A phenylalanine in a loop near the C-terminus stands at one edge of the site on this target, a bacterial F420-non-reducing hydrogenase iron-sulfur subunit D domain-containing protein. Beside it lies a largely hydrophobic helical surface bordered by charged residues.

Target sequence: MNSWHRKRPILAFFCNWAPYRCYLELGQSGMVLPYSICPIKVMCAGRLDTAIVLSAFEKGAEGVVIIGCKEKECRYGPGPGQAKKISETIRGLMHILGLEPERFSMVAFSYNEKNRLFKEMKSFAKTLSKLGKSPFALD

Starting minibinder, 75 residues: MSLKELLAHADDPEAFIEFMQEALEEFIRSGGYDSPKVLDKYRAYEEEAKKRGLDEQVRIVRIVIRMIERERRRQ

Computed backbone of the complex, before any changes:
Amino acid sequence: MNSWHRKRPILAFFCNWAPYRCYLELGQSGMVLPYSICPIKVMCAGRLDTAIVLSAFEKGAEGVVIIGCKEKECRYGPGPGQAKKISETIRGLMHILGLEPERFSMVAFSYNEKNRLFKEMKSFAKTLSKLGKSPFALD
Amino acid sequence: MSLKELLAHADDPEAFIEFMQEALEEFIRSGGYDSPKVLDKYRAYEEEAKKRGLDEQVRIVRIVIRMIERERRRQ
Repeated sequence: MNSWHRKRPILAFFCNWAPYRCYLELGQSGMVLPYSICPIKVMCAGRLDTAIVLSAFEKGAEGVVIIGCKEKECRYGPGPGQAKKISETIRGLMHILGLEPERFSMVAFSYNEKNRLFKEMKSFAKTLSKLGKSPFALD
Repeated sequence: MSLKELLAHADDPEAFIEFMQEALEEFIRSGGYDSPKVLDKYRAYEEEAKKRGLDEQVRIVRIVIRMIERERRRQ
């Protein structure tokens, strides 16, 4: 019934294009992301529902990262700045809720950046480990 | 910002955030005694947003209300 299987996951939303390609290339190269990272493919980061991201924190996610395409490479991309506006809304609501700003990240990747993806995902997981349990973690 | 002013800018995410933050700042200024007042403001917004068909804002404010209520019970 409940589908939340990982304890305190880090949700990583990958844009379908360059970011998801980078993610697949990590697997092909045998580069293993931290176990807590739960990858989720979306068609475009700019179309992420703000409520979905907040719901992730409500359900106990340790962190959320939106991994978008660089602006010219997004096939279904919104107009310029839409992803930024969504990020600003999410950060404002996190402030209201007392969620540490480090629990949310928004980054952009181009094709052939799997090594950077690996480094940044490890860094994000390390940061969250140092922060400890989310204020909204499920017990 | 008053609820009337917010609803005049209903498609503006900055106005929505400003309203939410102002209510929280009032709560902090009161030393945390007015959490029911903060929730009352968010519930009043939810009711008006429903009437106006602002579905995304309704979904967001409901999640925020639930999260604040859950945090209150834990404390």

That phenylalanine is target Phe136. Binder helix 4 reaches it with Met67 and Arg70, lays Ile60 and Ile63 around target Ala51, and forms salt bridges from Arg59 and Arg66 to target Asp49 and Glu58, respectively. Binder helix 2 covers the target helix running from Thr89 to Ile96. All structures, gains, losses and ties described here are computed estimates, not measurements.

Owing to V64L/R74H, the first round's substitutions, the complex is predicted to stay about as stable as before. On helix 4, the longer Leu64 settles against target Leu93 and Leu97, which valine only grazes, while His74 loses arginine's hydrogen bond to the backbone of target Ala137. The two effects may cancel, or both may be small. The starting design is retained.

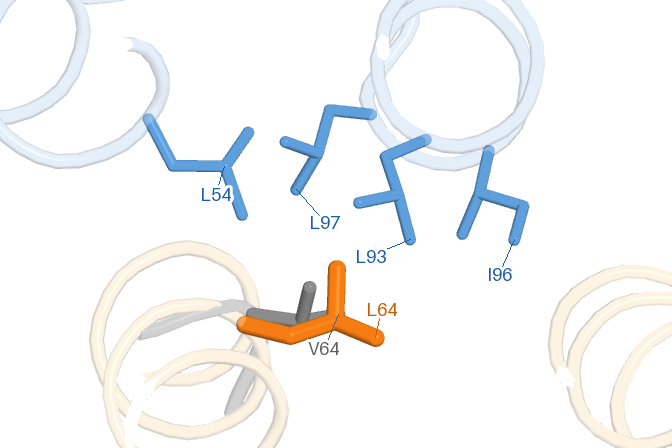
V64L near target Leu54, Leu93, Ile96 and Leu97, with the old side chain gray, the new one orange and target residues blue. These views use one predicted model apiece and draw its polar contacts as dashes; the description keeps to bonds found in a majority of the models.

With Y33R/Y45L/E71L, predicted binding comes out stronger than for the starting design. Leu71 rests against target Phe136, which glutamate hardly reaches, plausibly giving the ring a better nonpolar partner. On helix 3, Arg33 newly brushes target His95 through Gly98, while position 45 has no lasting target contact before or after. The credit cannot be divided, and all three substitutions enter the best design so far.

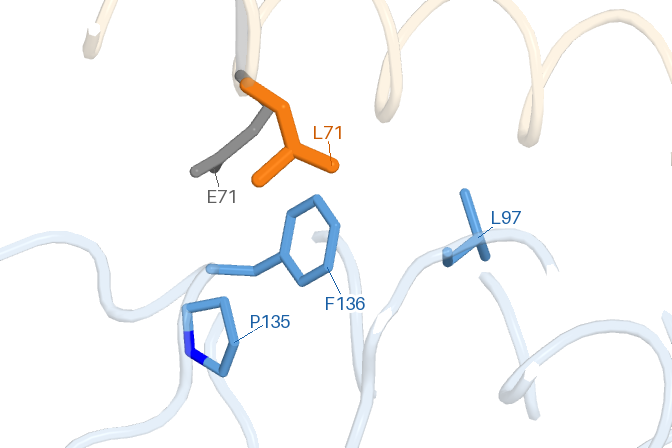
E71L beside target Leu97, Pro135 and Phe136.

There is reason to expect that E56Y/I60A makes binding to the target weaker. Tyr56 replaces a like-charge approach to target Asp49 with direct contact, which looks helpful. Ala60, however, is too short to keep isoleucine's hold on target Thr50 and Leu93, and that loss probably outweighs any electrostatic relief.

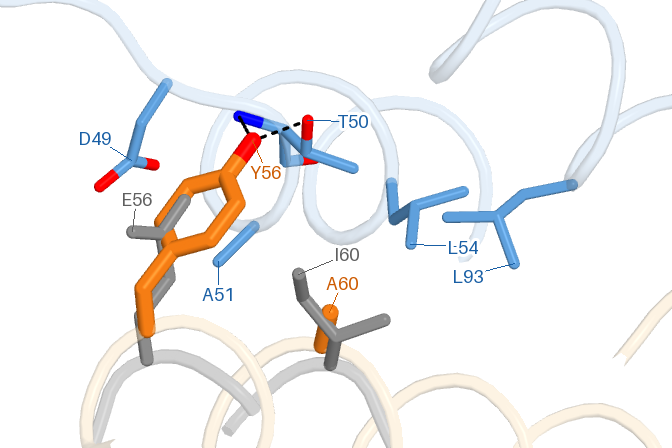
E56Y/I60A with target Asp49, Thr50, Ala51 and Leu93.

With Q21A/L24M in place, the modelled binder appears to match the best design so far. On helix 2, Ala21 keeps contact with target Ile96 but leaves Gly92, and Met24 only skims the Ile96 side chain that leucine lies against. This patch seems to tolerate some loosening, but ties are not carried forward.

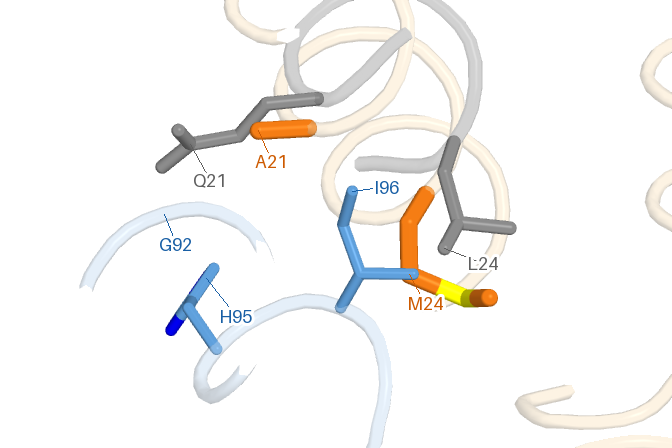
Q21A/L24M opposite target Gly92, His95 and Ile96.

E14K/I60V appears to have no effect on predicted binding to the target. Lys14 gives up glutamate's contact with target Lys85, unsurprisingly for two positive side chains. Val60, hydrophobic and beta-branched like isoleucine, still meets target Thr50 and Leu93 and adds Ala51, suggesting that it is an adequate stand-in.

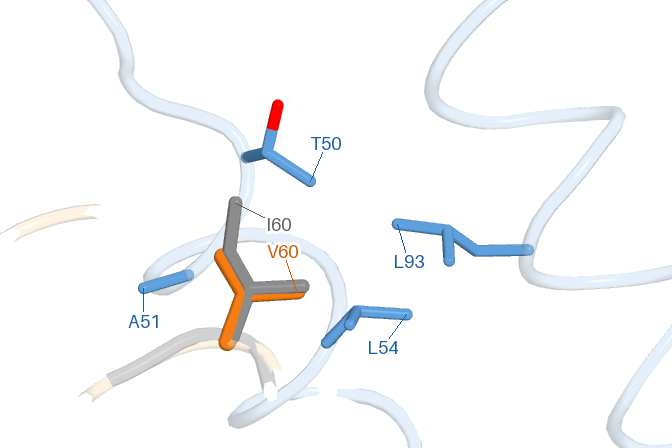
I60V among target Thr50, Ala51, Leu54 and Leu93.

After I60V/R72I/R74N, the complex is expected to hold together much as before. Val60 repeats its contacts from the previous round, and neither residue at binder position 72 engages the target. Asn74 drops arginine's hydrogen bonds to the backbone of target Pro135 and Ala137, a further sign that they may be dispensable.

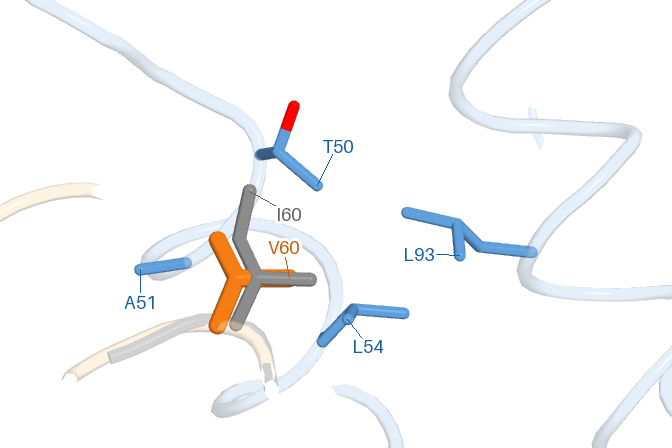
I60V facing target Thr50, Ala51, Leu54 and Leu93.

With I60T/V64L, computed binding comes out weaker than for the best design so far. Thr60 hydrogen-bonds to target Thr50 but loses isoleucine's nonpolar contact with Leu93, while Leu64 fits against target Leu54, Leu93 and Leu97. Since V64L and the similarly shaped Val60 both occur in ties, the likely cost is putting a hydroxyl in a mostly hydrophobic spot.

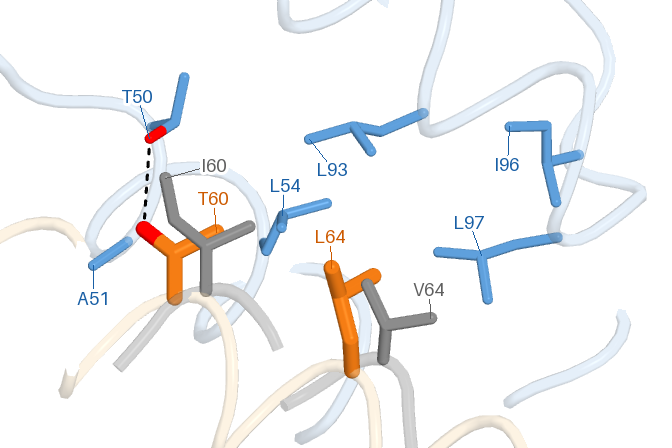
I60T/V64L with target Thr50, Leu54, Leu93 and Leu97.

There is reason to expect that R59H/M67Y/R70I makes binding to the target far weaker. It replaces Arg59, the salt-bridge partner of target Asp49; Met67, nestled among target Phe57, Glu58, Leu97 and Phe136; and Arg70, which bonds to the target backbone at Glu58 and Phe136. The variant cannot be placed reliably on the target, so its contacts are unknown and no single substitution can be blamed.

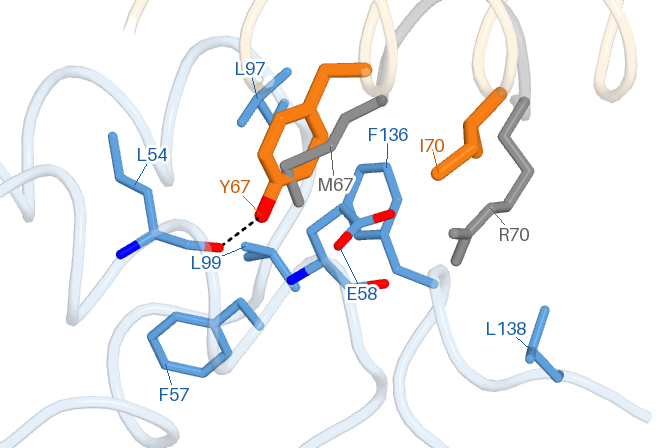
M67Y/R70I near target Phe57, Glu58, Leu97 and Phe136.

With Q21H/M67L in place, the binder is predicted to underperform the best design so far. Leu67 retains most of methionine's neighbours but misses target Phe57, perhaps because a branched chain reaches less far. His21 lets go of target Gly92 and Ile96, and binder Glu14 and Ile17 lose target Lys85 and Leu93, respectively. Either helix could account for the decline.

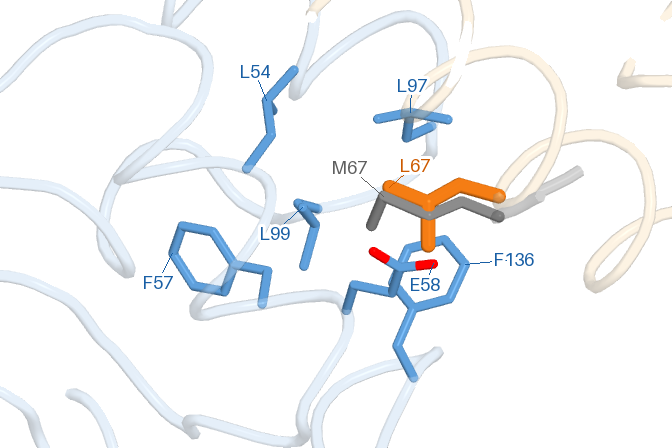
M67L among target Phe57, Glu58, Leu97 and Phe136.

Q21M/I60L appears to impair modelled binding to the target. Met21 keeps target Gly92 and trades Ile96 for Leu93, while binder positions 60 and 17 both lose touch with that same leucine. Leu60 sits against target Thr50 and Ala51. It is as large and hydrophobic as isoleucine, so branching may matter here, although Met21 could also be responsible.

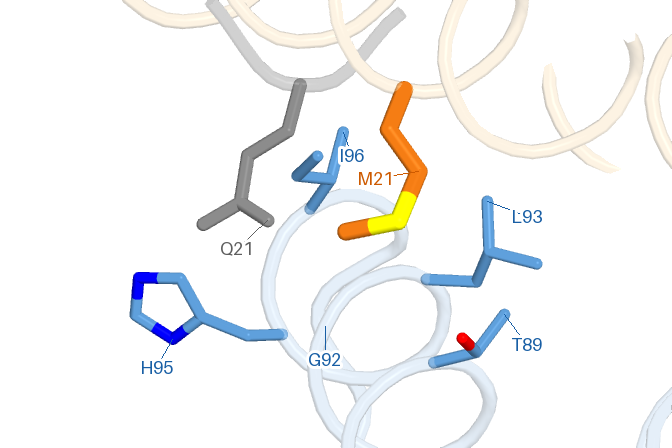
Q21M beside target Gly92, Leu93 and Ile96.

Owing to E14N/E25I/V64L, the complex is predicted to weaken. Asn14 keeps only a faint contact with target Lys85, and Ile25 exchanges glutamate's hydrogen bond to target His95 for nonpolar contact with Ile96. Leu64 meets target Leu93, as it does in the tied first round, so the lost polar partnerships of helix 2 are the likelier cause.

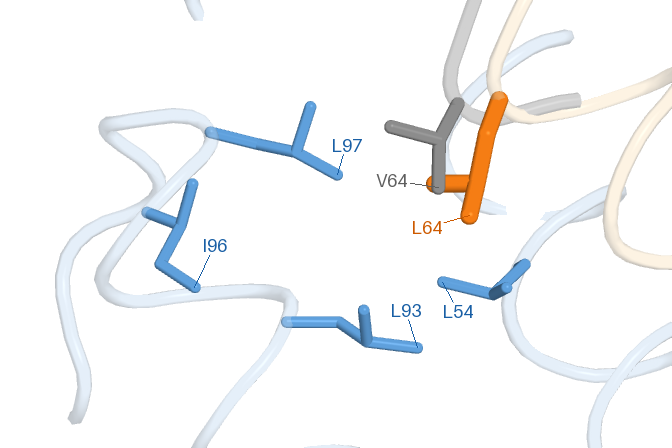
V64L opposite target Leu54, Leu93, Ile96 and Leu97.

With R33E/L71Y, predicted binding comes out far weaker than for the best design so far. Tyr71 still lies against target Phe136, but Glu33 loses arginine's light contact with target His95 through Gly98, and binder Arg74 loses its bond to target Ala137. These modest changes hardly explain so large a drop. Possibly the target helix ending near Leu97, with its exposed carbonyls, favors a positive neighbour over a negative one.

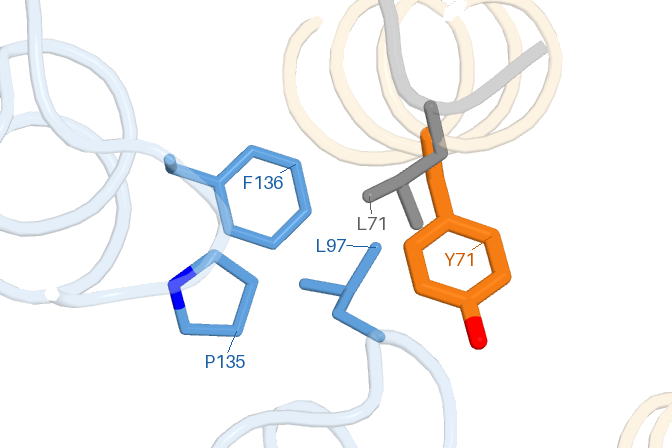
L71Y next to target Leu97, Pro135 and Phe136.

There is reason to expect that I17T/I63T weakens binding. Thr17 on helix 2 loses target Leu93 and scarcely reaches Thr89, while Thr63 on helix 4 keeps target Leu54 but loses Ala51. Binder Glu14 and Gln21 shed contacts too. Smaller, more polar side chains probably cover this hydrophobic surface less well.

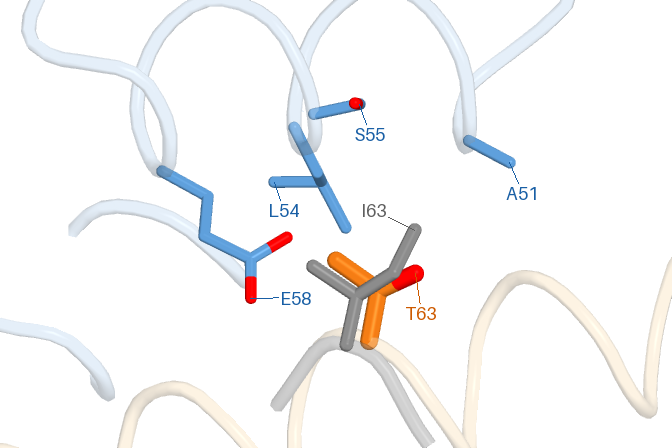
I63T near target Ala51, Leu54, Ser55 and Glu58.

With R33P/E56V in place, the modelled binder appears to underperform the best design so far. Val56 removes the negative charge near target Asp49 without making a contact of its own. Pro33 abandons arginine's approach to target His95 through Gly98 and may also disturb helix 3. Together with the R33E round, this suggests that Arg33 matters more than its light contacts imply.

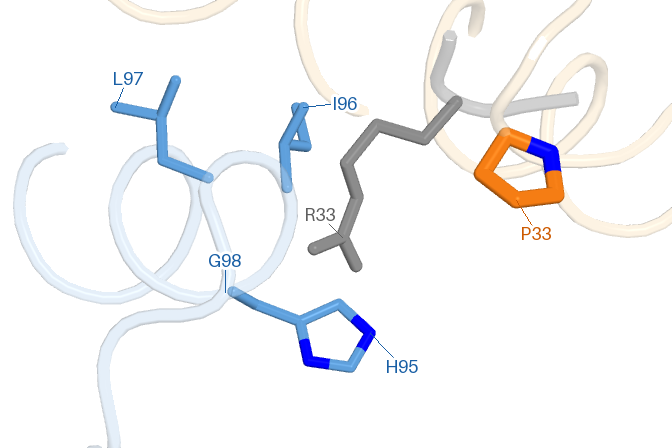
R33P with target His95, Ile96, Leu97 and Gly98.

Y42P/L71M appears to leave computed binding unchanged. Met71 touches target Leu97 as well as Phe136, so a flexible nonpolar chain seems able to do leucine's job. Pro42 loses only tyrosine's glancing contact with target Ile96. Proline ordinarily strains a helix, but no net penalty shows here, and neither substitution is kept.

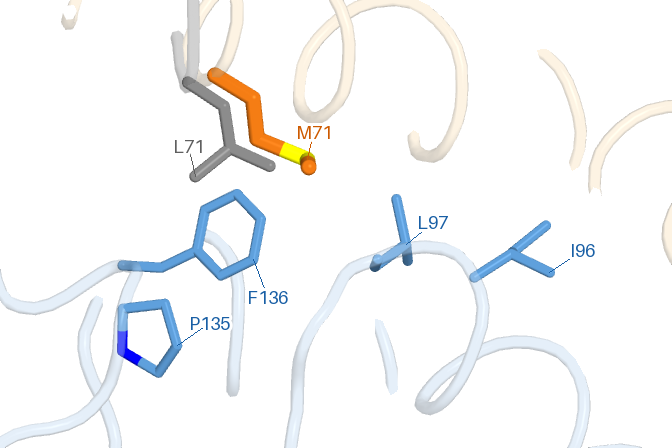
L71M beside target Ile96, Leu97, Pro135 and Phe136.

Owing to L24G/Y42F, the complex is predicted to strengthen. The substituted positions do not explain it, as both lose some contact with target Ile96. Elsewhere, binder Ile28 gains contact with target His95, and binder Arg70 leans against target Phe136. Removing the leucine side chain and the tyrosine hydroxyl may let the helices settle differently. The pair joins the best design so far.

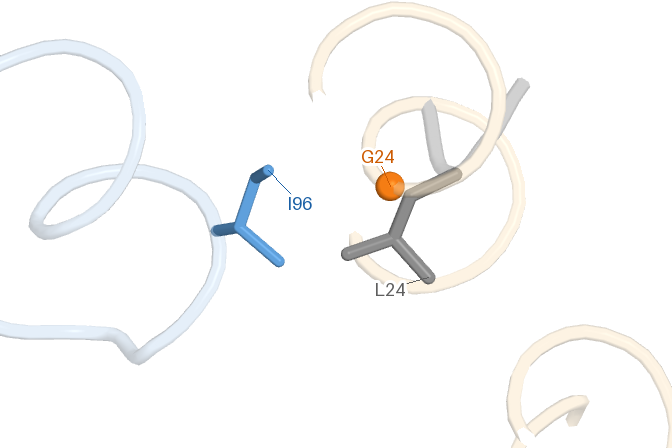
L24G next to target Ile96.

With F27L/R74A, modelled binding comes out stronger than for the best design so far. Leu27 on helix 2 only brushes target Ile96, just as phenylalanine does. Ala74 forfeits the hydrogen bonds to the backbone of target Pro135 and Ala137, and binder Ile17 slips off target Leu93. The contacts offer no reason for the gain, which might arise within the binder's own fold. Both substitutions are carried forward.

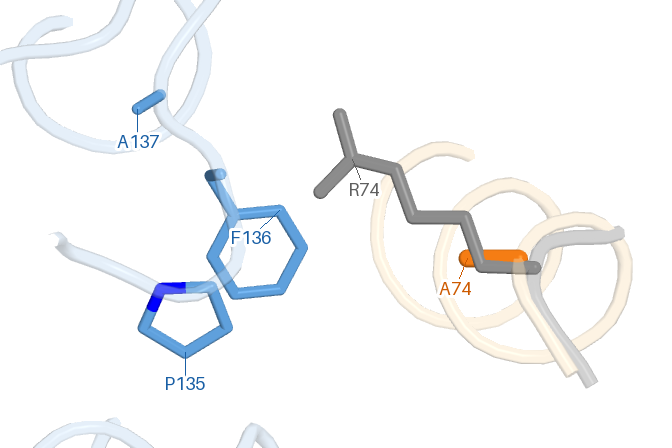
R74A near target Pro135, Phe136 and Ala137.

There is reason to expect that Q21A/K41R makes binding to the target weaker. Ala21 keeps target Gly92 and adds Leu93, while position 41 on helix 3 stays clear of the target. Binder Arg33 gains hydrogen bonds to the backbone of target His95 and Ile96, but binder Ile28 parts from that histidine. Because Q21A features in an earlier tie, the cause could be Arg41 or the since-altered surroundings on helix 2.

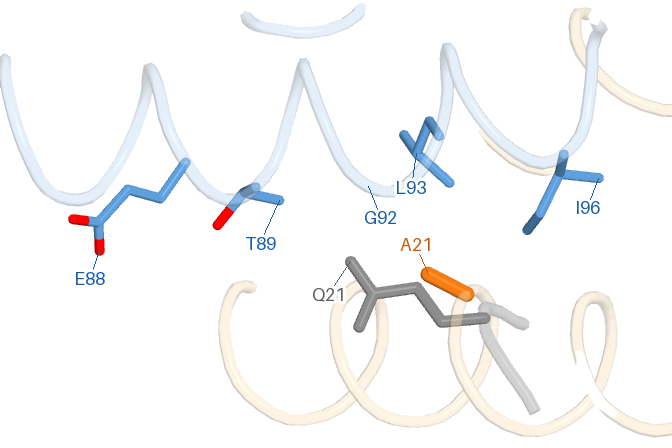
Q21A opposite target Thr89, Gly92, Leu93 and Ile96.

The best design overall carries L24G/F27L/Y33R/Y42F/Y45L/E71L/R74A. It is predicted to bind far better than the start, with a confidently modelled interface.

Final sequence: MSLKELLAHADDPEAFIEFMQEAGEELIRSGGRDSPKVLDKFRALEEEAKKRGLDEQVRIVRIVIRMIERLRRAQ

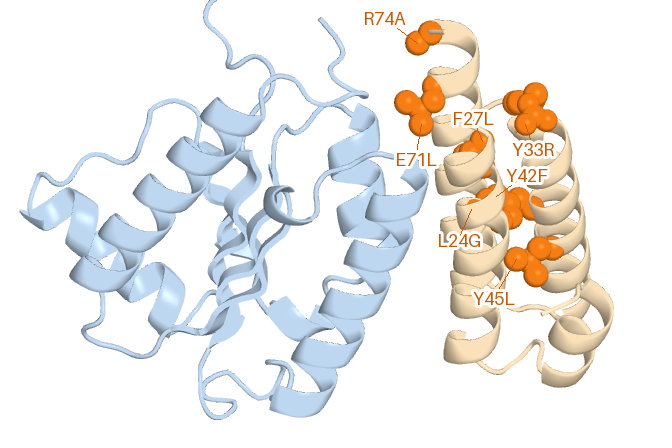
The whole final complex, with the target pale blue, the binder pale orange and side chains that differ from the start as orange spheres.

The predictions favor a binder whose helix 4 presents a hydrophobic stripe: isoleucine or valine at 60 against target Thr50 and Ala51, isoleucine at 63 over target Leu54, methionine at 67 reaching target Phe57, and leucine or methionine at 71 against target Phe136. Arginines flank it, with 59 and 66 pairing with target Asp49 and Glu58, and 70 bonding to the target backbone. Binder Arg74 appears unnecessary.

On helices 2 and 3, they favor Ile17 and Gln21 along target Thr89 and Gly92, glutamates at 14 and 25 for target Lys85 and His95, and arginine at 33 near the end of that target helix. Glycine suits position 24 when paired with Phe42, which in the final model joins binder Ile28 against target Ile96.

The changes to avoid, all inferred from combined substitutions, are alanine, threonine or leucine at 60, threonines at 17 and 63, histidine or methionine at 21, glutamate or proline at 33, and possibly tyrosine at 71. Replacing Arg59, Met67 and Arg70 together is predicted to be especially costly.